# A nanobody on the helices and strands of a PadR regulator

The surface this nanobody covers is a patchwork of helix, strand and loop, with nonpolar side chains lying among charged ones. It belongs to a PadR family transcriptional regulator from Bacillota.

Target sequence: MNAQFKKGALELCVLSQLALRDQYGYELTENISKEMKLAAGTLYLILKRLRDEEYVETYLVEAGEGPARKYYHLTVKGWAYQEQLKKEWFDFTAAVERLIVSKESK

Starting nanobody: QVQLQESGGGLVQAGGSLRLSCATSTHTLDSYEMAWFRQAPGKEREFVAVLYAISGTTDYANSVKNRFTISRDNAKNTVYLQMNSLKPEDTAVYYCAANLVPRGGGPGPPLINWGQGTQVTVSS

Predicted starting complex, target first:
């Protein structure tokens, strides 16, 4: 996948994945990696930015014998932002498709 | 799923104040992120205020910052929106929203539950 296309969509993908359920960092990385090749460090930088903007919160869950897991939770503000970005993305992709699918009618 | 019922809307003169209430069906209100949204006729629903469950902090849309205050009363299982210095642009249906944050962790559907809304009309 072209790196420039990924830059435009990755934040929305992270937000939309968290809109499905709270996820810990490895789980989120794994789910996104099913669809696109991205370094885990890139995803953690996005998550840090989203937390700093208060679109995402974190909490720890104690495992019985394993290390505590940091879960990422989409806030209501983050949900509203994700819905707005999703609409803008669909409008953008529709516009791009009109321009790259050549029509001579006008 | 948590049930939400807004009240306290009405007609008010510009510069006036109103306090909206959101009664909730939960006894664990502090497990929810609580928010207010509003929708003016012909416009999309917009964010107004949020009270974060985990951090306990609040945030506001720029258009209402320093005029509106979100708060909660856990004993009454109720969330409030104090609206001061009201403007005609604040005219909208105001919706309470709730998002459960599982403190135990693990997968669960993060569902935004909405109230039915209360009308606020600010006359000039």
């Amino acid at each position: 996948m072209n790196a420039q296309f990924k830059k435009g969509a990755l934040e929305l993908c992270v937000l939309s994945q968290l809109a499905l359920r709270d996820q810990y960092g490895y789980e989120l990385t794994e789910n996104i990696s099913k669809e696109m090749k991205l370094a885990a460090g890139t995803l953690y930088l996005i998550l840090k930015r989203l937390r700093d903007e208060e679109y995402v919160e974190t909490y720890l869950v104690e495992a019985g014998e394993g290390p505590a897991r940091k879960y990422y939770h989409l806030t209501v503000k983050g949900w509203a932002y994700q819905e707005q970005l999703k609409k803008e993305w669909f409008d953008f992709t529709a516009a791009v498709e009109r321009l790259i699918v050549s029509k001579e009618s006008k | 799923q948590v049930q939400l019922q807004e009240s306290g809307g009405g007609l008010v003169q510009a510069g006036g104040s109103l306090r909206l209430s959101c009664a909730t069906s939960t006894h664990t209100l502090d497990s929810y992120e609580m928010a207010w949204f509003r929708q003016a006729p012909g416009k999309e629903r917009e964010f107004v205020a949020v009270l974060y469950a985990i951090s306990g902090t609040t945030d506001y849309a720029n258009s209402v910052k320093n005029r509106f205050t979100i708060s909660r009363d856990n004993a009454k299982n109720t969330v409030y929106l104090q609206m001061n210095s009201l403007k005609p642009e604040d005219t909208a249906v105001y919706y309470c929203a709730a998002n459960l944050v599982p403190r135990g962790g693990g997968p669960g559907p993060p569902l935004i539950n909405w109230g039915q809304g209360t009308q606020v009309t600010v006359s000039s």

Residues are numbered sequentially along each chain, without an antibody numbering scheme. All structures and binding changes here are computed predictions, not laboratory observations. Each mutant is made from, and compared with, the working design, meaning the best one so far. Edits are always to the binder.

## CDR3 and the center of the site

Problem: What happens when Gly108 goes to Asn and Pro110 to Met, both in CDR3?

Solution: The pair is predicted to improve binding. Pro110 rested against target Ala19 and Leu20. Met110 reaches target Ala19, Leu74 and Trp79, a nonpolar patch suited to its flexible side chain, and forms a backbone hydrogen bond with target Leu20. Asn108, like the glycine, only grazes the target. This mutant cannot divide the credit, and both edits enter the working design.

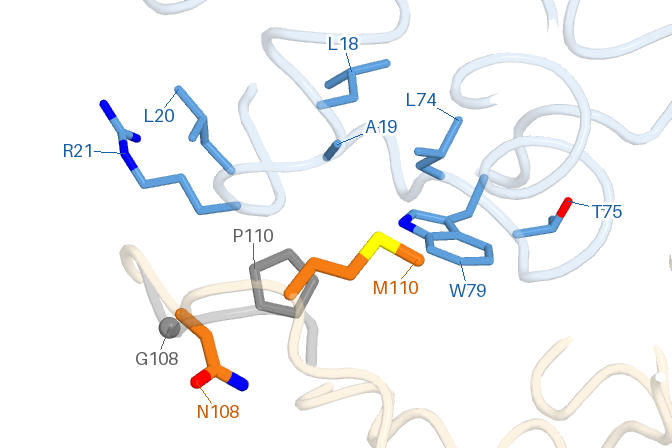
Pro110 to Met and Gly108 to Asn near target Ala19, Leu20, Leu74 and Trp79, with old side chains gray, new ones orange and target residues blue. Dashes in these pictures mark polar contacts in a single prediction; only those that persist from model to model count as bonds in the text.

Problem: How does Glu33 to Asn in CDR1 fare alongside Ile54 to Tyr in CDR2?

Solution: Together they are predicted to impair binding severely, with no reliable pose. Glu33 had hydrogen bonds to target His73 and the backbone of target Val76, while Ile54 lay against target Glu57 and Tyr59. Shortening the first or enlarging the second could be responsible.

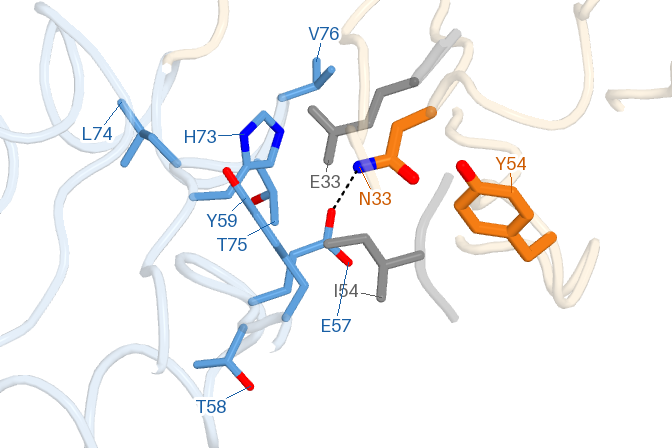
Glu33 to Asn and Ile54 to Tyr, with target Glu57, Tyr59, His73 and Val76.

Problem: What about Asn99 to Asp and Leu100 to Asp in CDR3?

Solution: These edits are predicted to impair binding sharply, and the binder cannot be placed with confidence. Asn99 formed a hydrogen bond with target His73, which Leu100 brushed. Two added negative charges may be costly so near the binder's own Glu33.

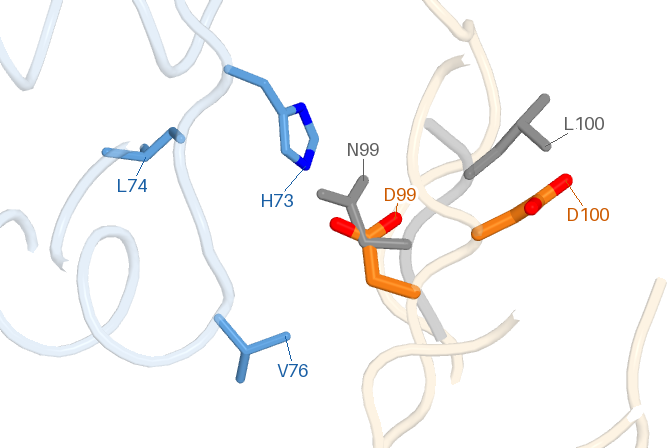
Asn99 to Asp and Leu100 to Asp, with target His73, Leu74 and Val76.

Problem: What does Met110 to Arg do in CDR3?

Solution: It is predicted to impair binding. Arginine keeps the backbone bond to target Leu20 and gains a salt bridge to target Asp22 and a hydrogen bond to target His73. But it leaves target Leu74 and Trp79, and binder Asn99 loses its bond to His73. The nonpolar packing seems worth more than the new polar links.

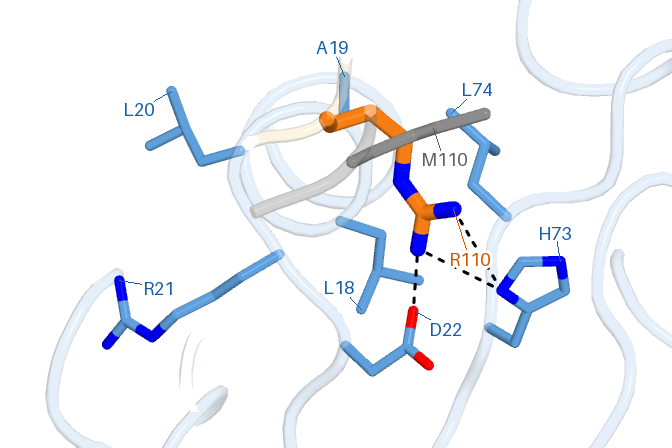
Met110 to Arg near target Leu20, Asp22, His73 and Leu74.

## CDR2 and the flank of CDR3

Problem: What follows from Ser55 to Asn in CDR2 with Pro109 to Arg in CDR3?

Solution: The combination is predicted to impair binding. Ser55 made hydrogen bonds to target Glu57, one involving backbone, and Pro109 skimmed target Leu20 and Arg21. Neither replacement holds a lasting contact. The lost bonds or the loss of proline's stiffness could explain the result.

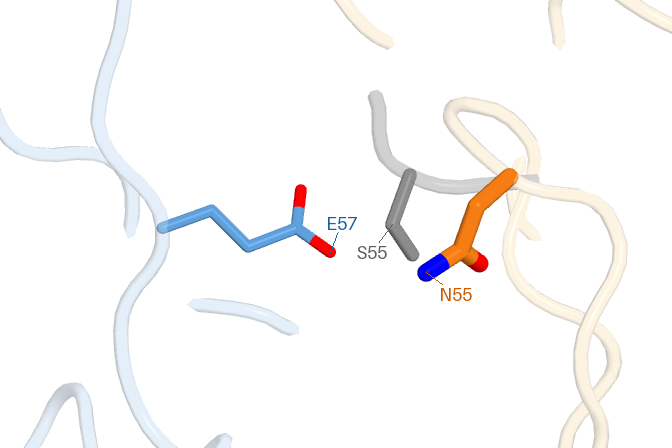
Ser55 to Asn beside target Glu57.

Problem: How do Tyr52 to Leu in CDR2 and Asn108 to Lys in CDR3 fare?

Solution: This mutant is predicted to improve binding and becomes the working design. Leu52 keeps tyrosine's packing against target Glu54, Glu57 and Thr75, giving up target Lys77. Nearby, binder Ile54 gains a backbone hydrogen bond to target Glu57, so the smaller side chain may let CDR2 settle. Lys108 stays at the fringe.

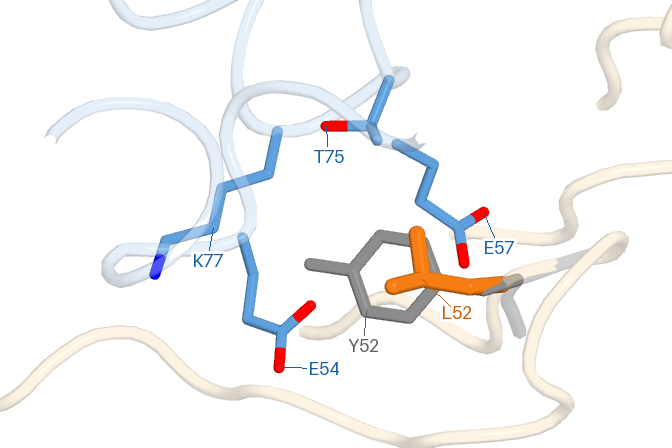
Tyr52 to Leu among target Glu54, Glu57, Thr75 and Lys77.

Problem: What if CDR3 then changes from Lys108 to Asn?

Solution: The reversal is predicted to improve binding, so it is kept. Both residues graze target Leu20 and Arg21, and asparagine also brushes target Asp22 and His73. Such light contacts explain little, though lysine's charge may sit poorly near Arg21. The working design now differs from the first mutant only by Leu52, which credits that edit with a gain of its own.

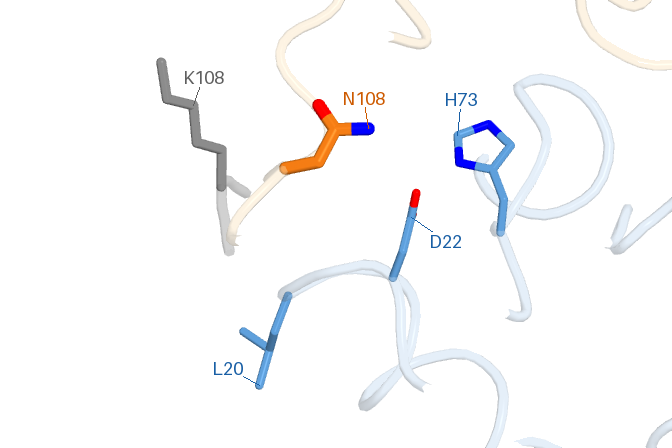
Lys108 to Asn near target Leu20, Asp22 and His73.

Problem: And if CDR3 changes from Met110 to Pro?

Solution: Restoring proline is predicted to impair binding greatly. In this working design, methionine packs against target Ala19, Leu74, Val76 and Trp79, and its backbone bonds to Ala19. Proline reaches only target Ala19 and Leu20 and has no backbone NH to donate. This single edit shows how much Met110 contributes in the model.

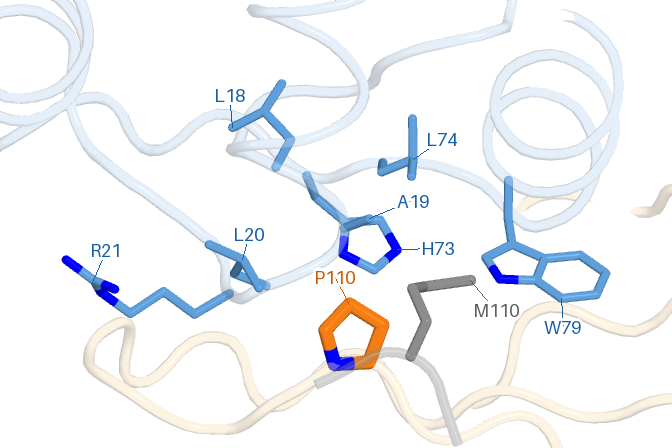
Met110 to Pro near target Ala19, Leu20, Leu74 and Trp79.

## The rim of the interface

Problem: What do Gly105 to Arg and Pro107 to Gly do in CDR3?

Solution: They are predicted to leave binding about the same, and the working design stays. Gly105's backbone hydrogen bond to target Tyr59 disappears, and both new residues touch the target only lightly. Binder Asn108 gains bonds to target Asp22 and Tyr59, while Met110 loses target Ala19. The loop seems to trade one set of contacts for another.

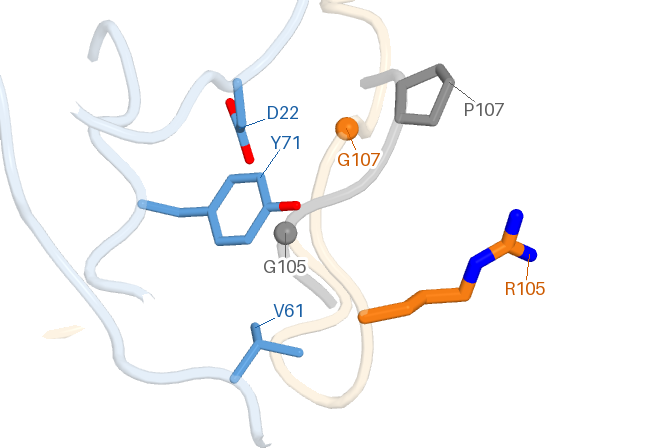
Gly105 to Arg and Pro107 to Gly near target Asp22, Val61 and Tyr71, with the old binder laid onto the new pose.

Problem: What comes of Asp59 to Glu in CDR2?

Solution: Even this conservative edit is predicted to impair binding. Both acids pack against target Glu54 and Lys77 and form a salt bridge with the lysine. The longer glutamate also brings its charge close to Glu54, so repulsion is a plausible cause.

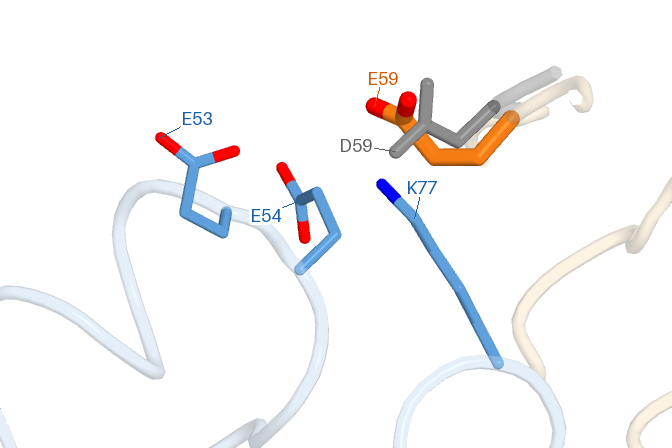
Asp59 to Glu near target Glu53, Glu54 and Lys77.

Problem: How does Gly105 to Arg fare with Leu111 to Tyr, also in CDR3?

Solution: This pairing is predicted to impair binding. The backbone bond from position 105 to target Tyr59 goes, and neither new side chain finds a steady partner; Leu111 had none either. Binder Met110 also slips off target Val76. Since Arg105 was tolerated alongside Gly107, its effect may depend on the rest of the loop, or Tyr111 may be the cause.

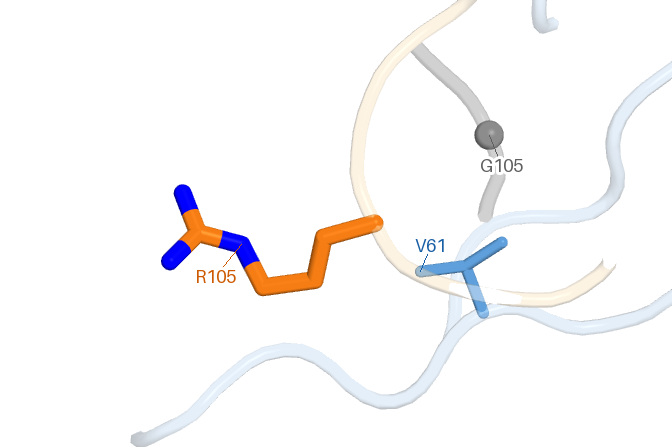
Gly105 to Arg near target Val61, with the old binder laid onto the new pose.

Problem: What about Val101 to Tyr with Gly105 to Met in CDR3?

Solution: The two are predicted to impair binding substantially. Tyr101 keeps valine's contact with target His73 and adds target Tyr59, while Met105 loses glycine's bond to that tyrosine. Binder Ile54 loses its hold on target His73 and its backbone bond to target Glu57. The new ring may crowd CDR2, though neither edit is tested alone.

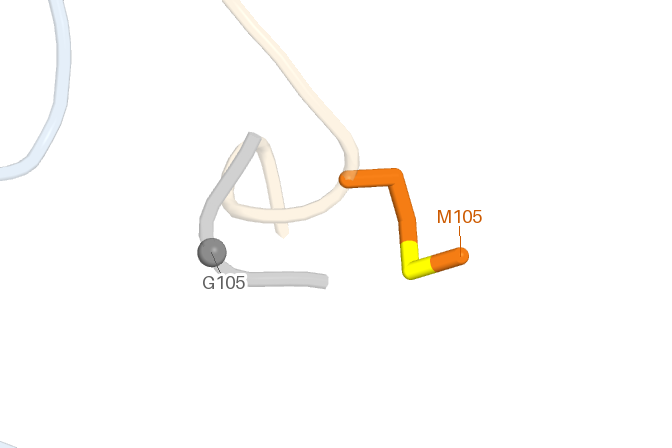
Gly105 to Met, with the old binder laid onto the new pose and no target residue close enough to draw.

## Around target His73 and Val76

Problem: What does Glu33 to Tyr do in CDR1?

Solution: It is predicted to impair binding drastically, leaving no trustworthy pose. Despite lying near the like charge of target Glu57, Glu33 packs against target Thr75 and Val76 and bonds to target His73 and the Val76 backbone. A bulky phenol probably cannot reproduce that arrangement.

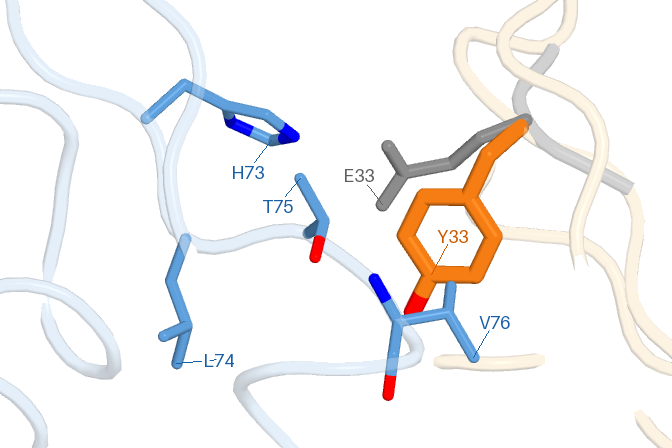
Glu33 to Tyr near target His73, Thr75 and Val76, with the mutant laid onto the earlier design's pose.

Problem: How does Glu33 to Asn in CDR1 combine with Leu52 to His in CDR2?

Solution: This mutant is predicted to impair binding heavily. Asn33 forms hydrogen bonds with target Glu57 and His73 but no longer reaches target Thr75 or Val76. His52 drops leucine's packing against Glu57, and binder Ser55 loses a bond to it. Either edit may contribute, though every mutant lacking Glu33 fares poorly.

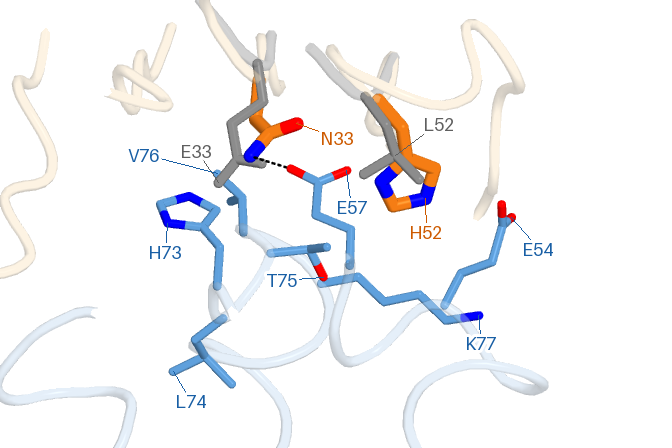
Glu33 to Asn and Leu52 to His, with target Glu54, Glu57, His73, Thr75 and Val76.

Problem: What is the effect of Asn99 to Met in CDR3?

Solution: Methionine is predicted to impair binding. It extends asparagine's packing on target Val76 to target His73 and Thr75, yet binder Ile54 loses His73 and Gly105 loses its bond to target Tyr59. The longer side chain may displace its neighbors.

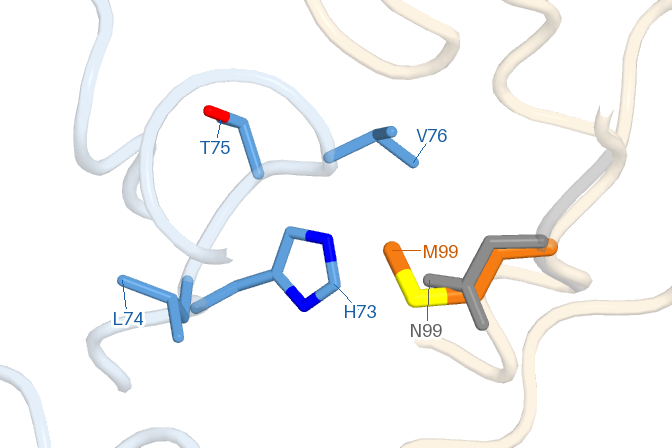
Asn99 to Met near target His73, Thr75 and Val76.

## The loop and strand at either side

Problem: What happens with Pro109 to Asp in CDR3?

Solution: The edit is predicted to impair binding by a wide margin. Proline only skims target Ala19 and Leu20, and aspartate makes no stable contact. Binder Asn108 gains a bond to target Asp22, but Met110 loses its backbone bond to target Ala19, and Arg103 leaves target Tyr59. Proline's role is probably to shape the loop.

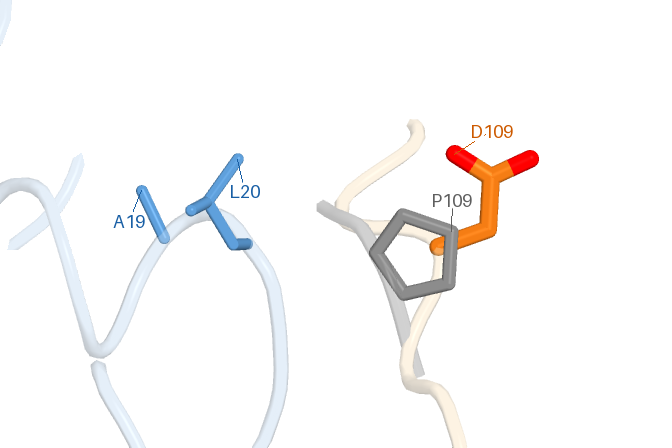
Pro109 to Asp beside target Ala19 and Leu20.

Problem: How do Leu52 to Phe and Ser55 to Tyr fare in CDR2?

Solution: The aromatic pair is predicted to impair binding. Phe52 adds target Lys77 to leucine's contacts, as the original tyrosine did. Tyr55 keeps the backbone bond to target Glu57, trading serine's other bond for packing there and a bond to the target Thr58 backbone. Binder Asp59 ends up near the like charge of target Glu54, so the extra bulk may shift CDR2 unfavorably.

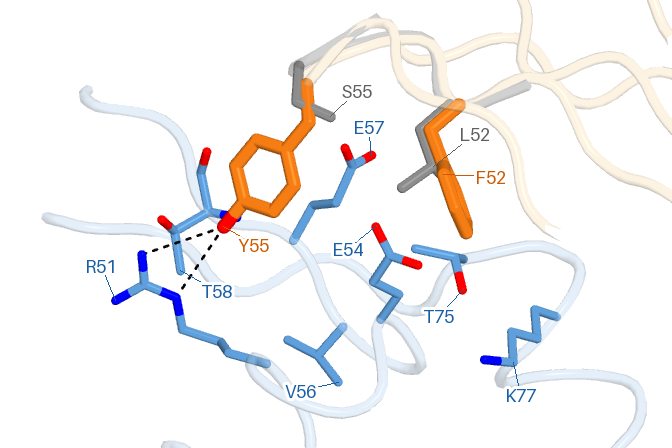
Leu52 to Phe and Ser55 to Tyr, with target Glu54, Glu57, Thr58, Thr75 and Lys77.

## The whole interface

The best design carries Tyr52 to Leu, Gly108 to Asn and Pro110 to Met. It is predicted to improve binding greatly over the starting nanobody, and its interface is modelled with confidence.

Final nanobody: QVQLQESGGGLVQAGGSLRLSCATSTHTLDSYEMAWFRQAPGKEREFVAVLLAISGTTDYANSVKNRFTISRDNAKNTVYLQMNSLKPEDTAVYYCAANLVPRGGGPNPMLINWGQGTQVTVSS

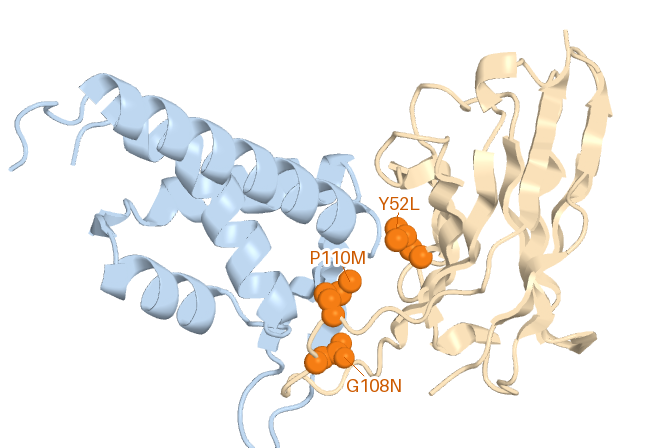
The final complex, with the target pale blue, the binder pale orange and side chains that differ from the start as orange spheres.

The predictions favor a binder that covers the target's nonpolar patch of Ala19, Leu74, Val76 and Trp79 with a long, uncharged side chain at position 110, methionine being the best tried. Binder Phe37, Ile112 and Trp114 also pack against Trp79, though they are never varied. At the center, the model favors Glu33 for its bonds to target His73 and the Val76 backbone, with compact Asn99 alongside.

In CDR2, it prefers leucine to tyrosine at 52, a small serine at 55 facing target Glu57, and the shorter acid, Asp59, for target Lys77. In CDR3, it favors keeping Pro109, and asparagine over lysine at 108.

The predictions argue against replacing Glu33, putting proline or arginine at 110, adding acids at 99 and 100 together, and crowding CDR2 with aromatic rings. On this surface, an added contact often comes at the expense of a neighbor's.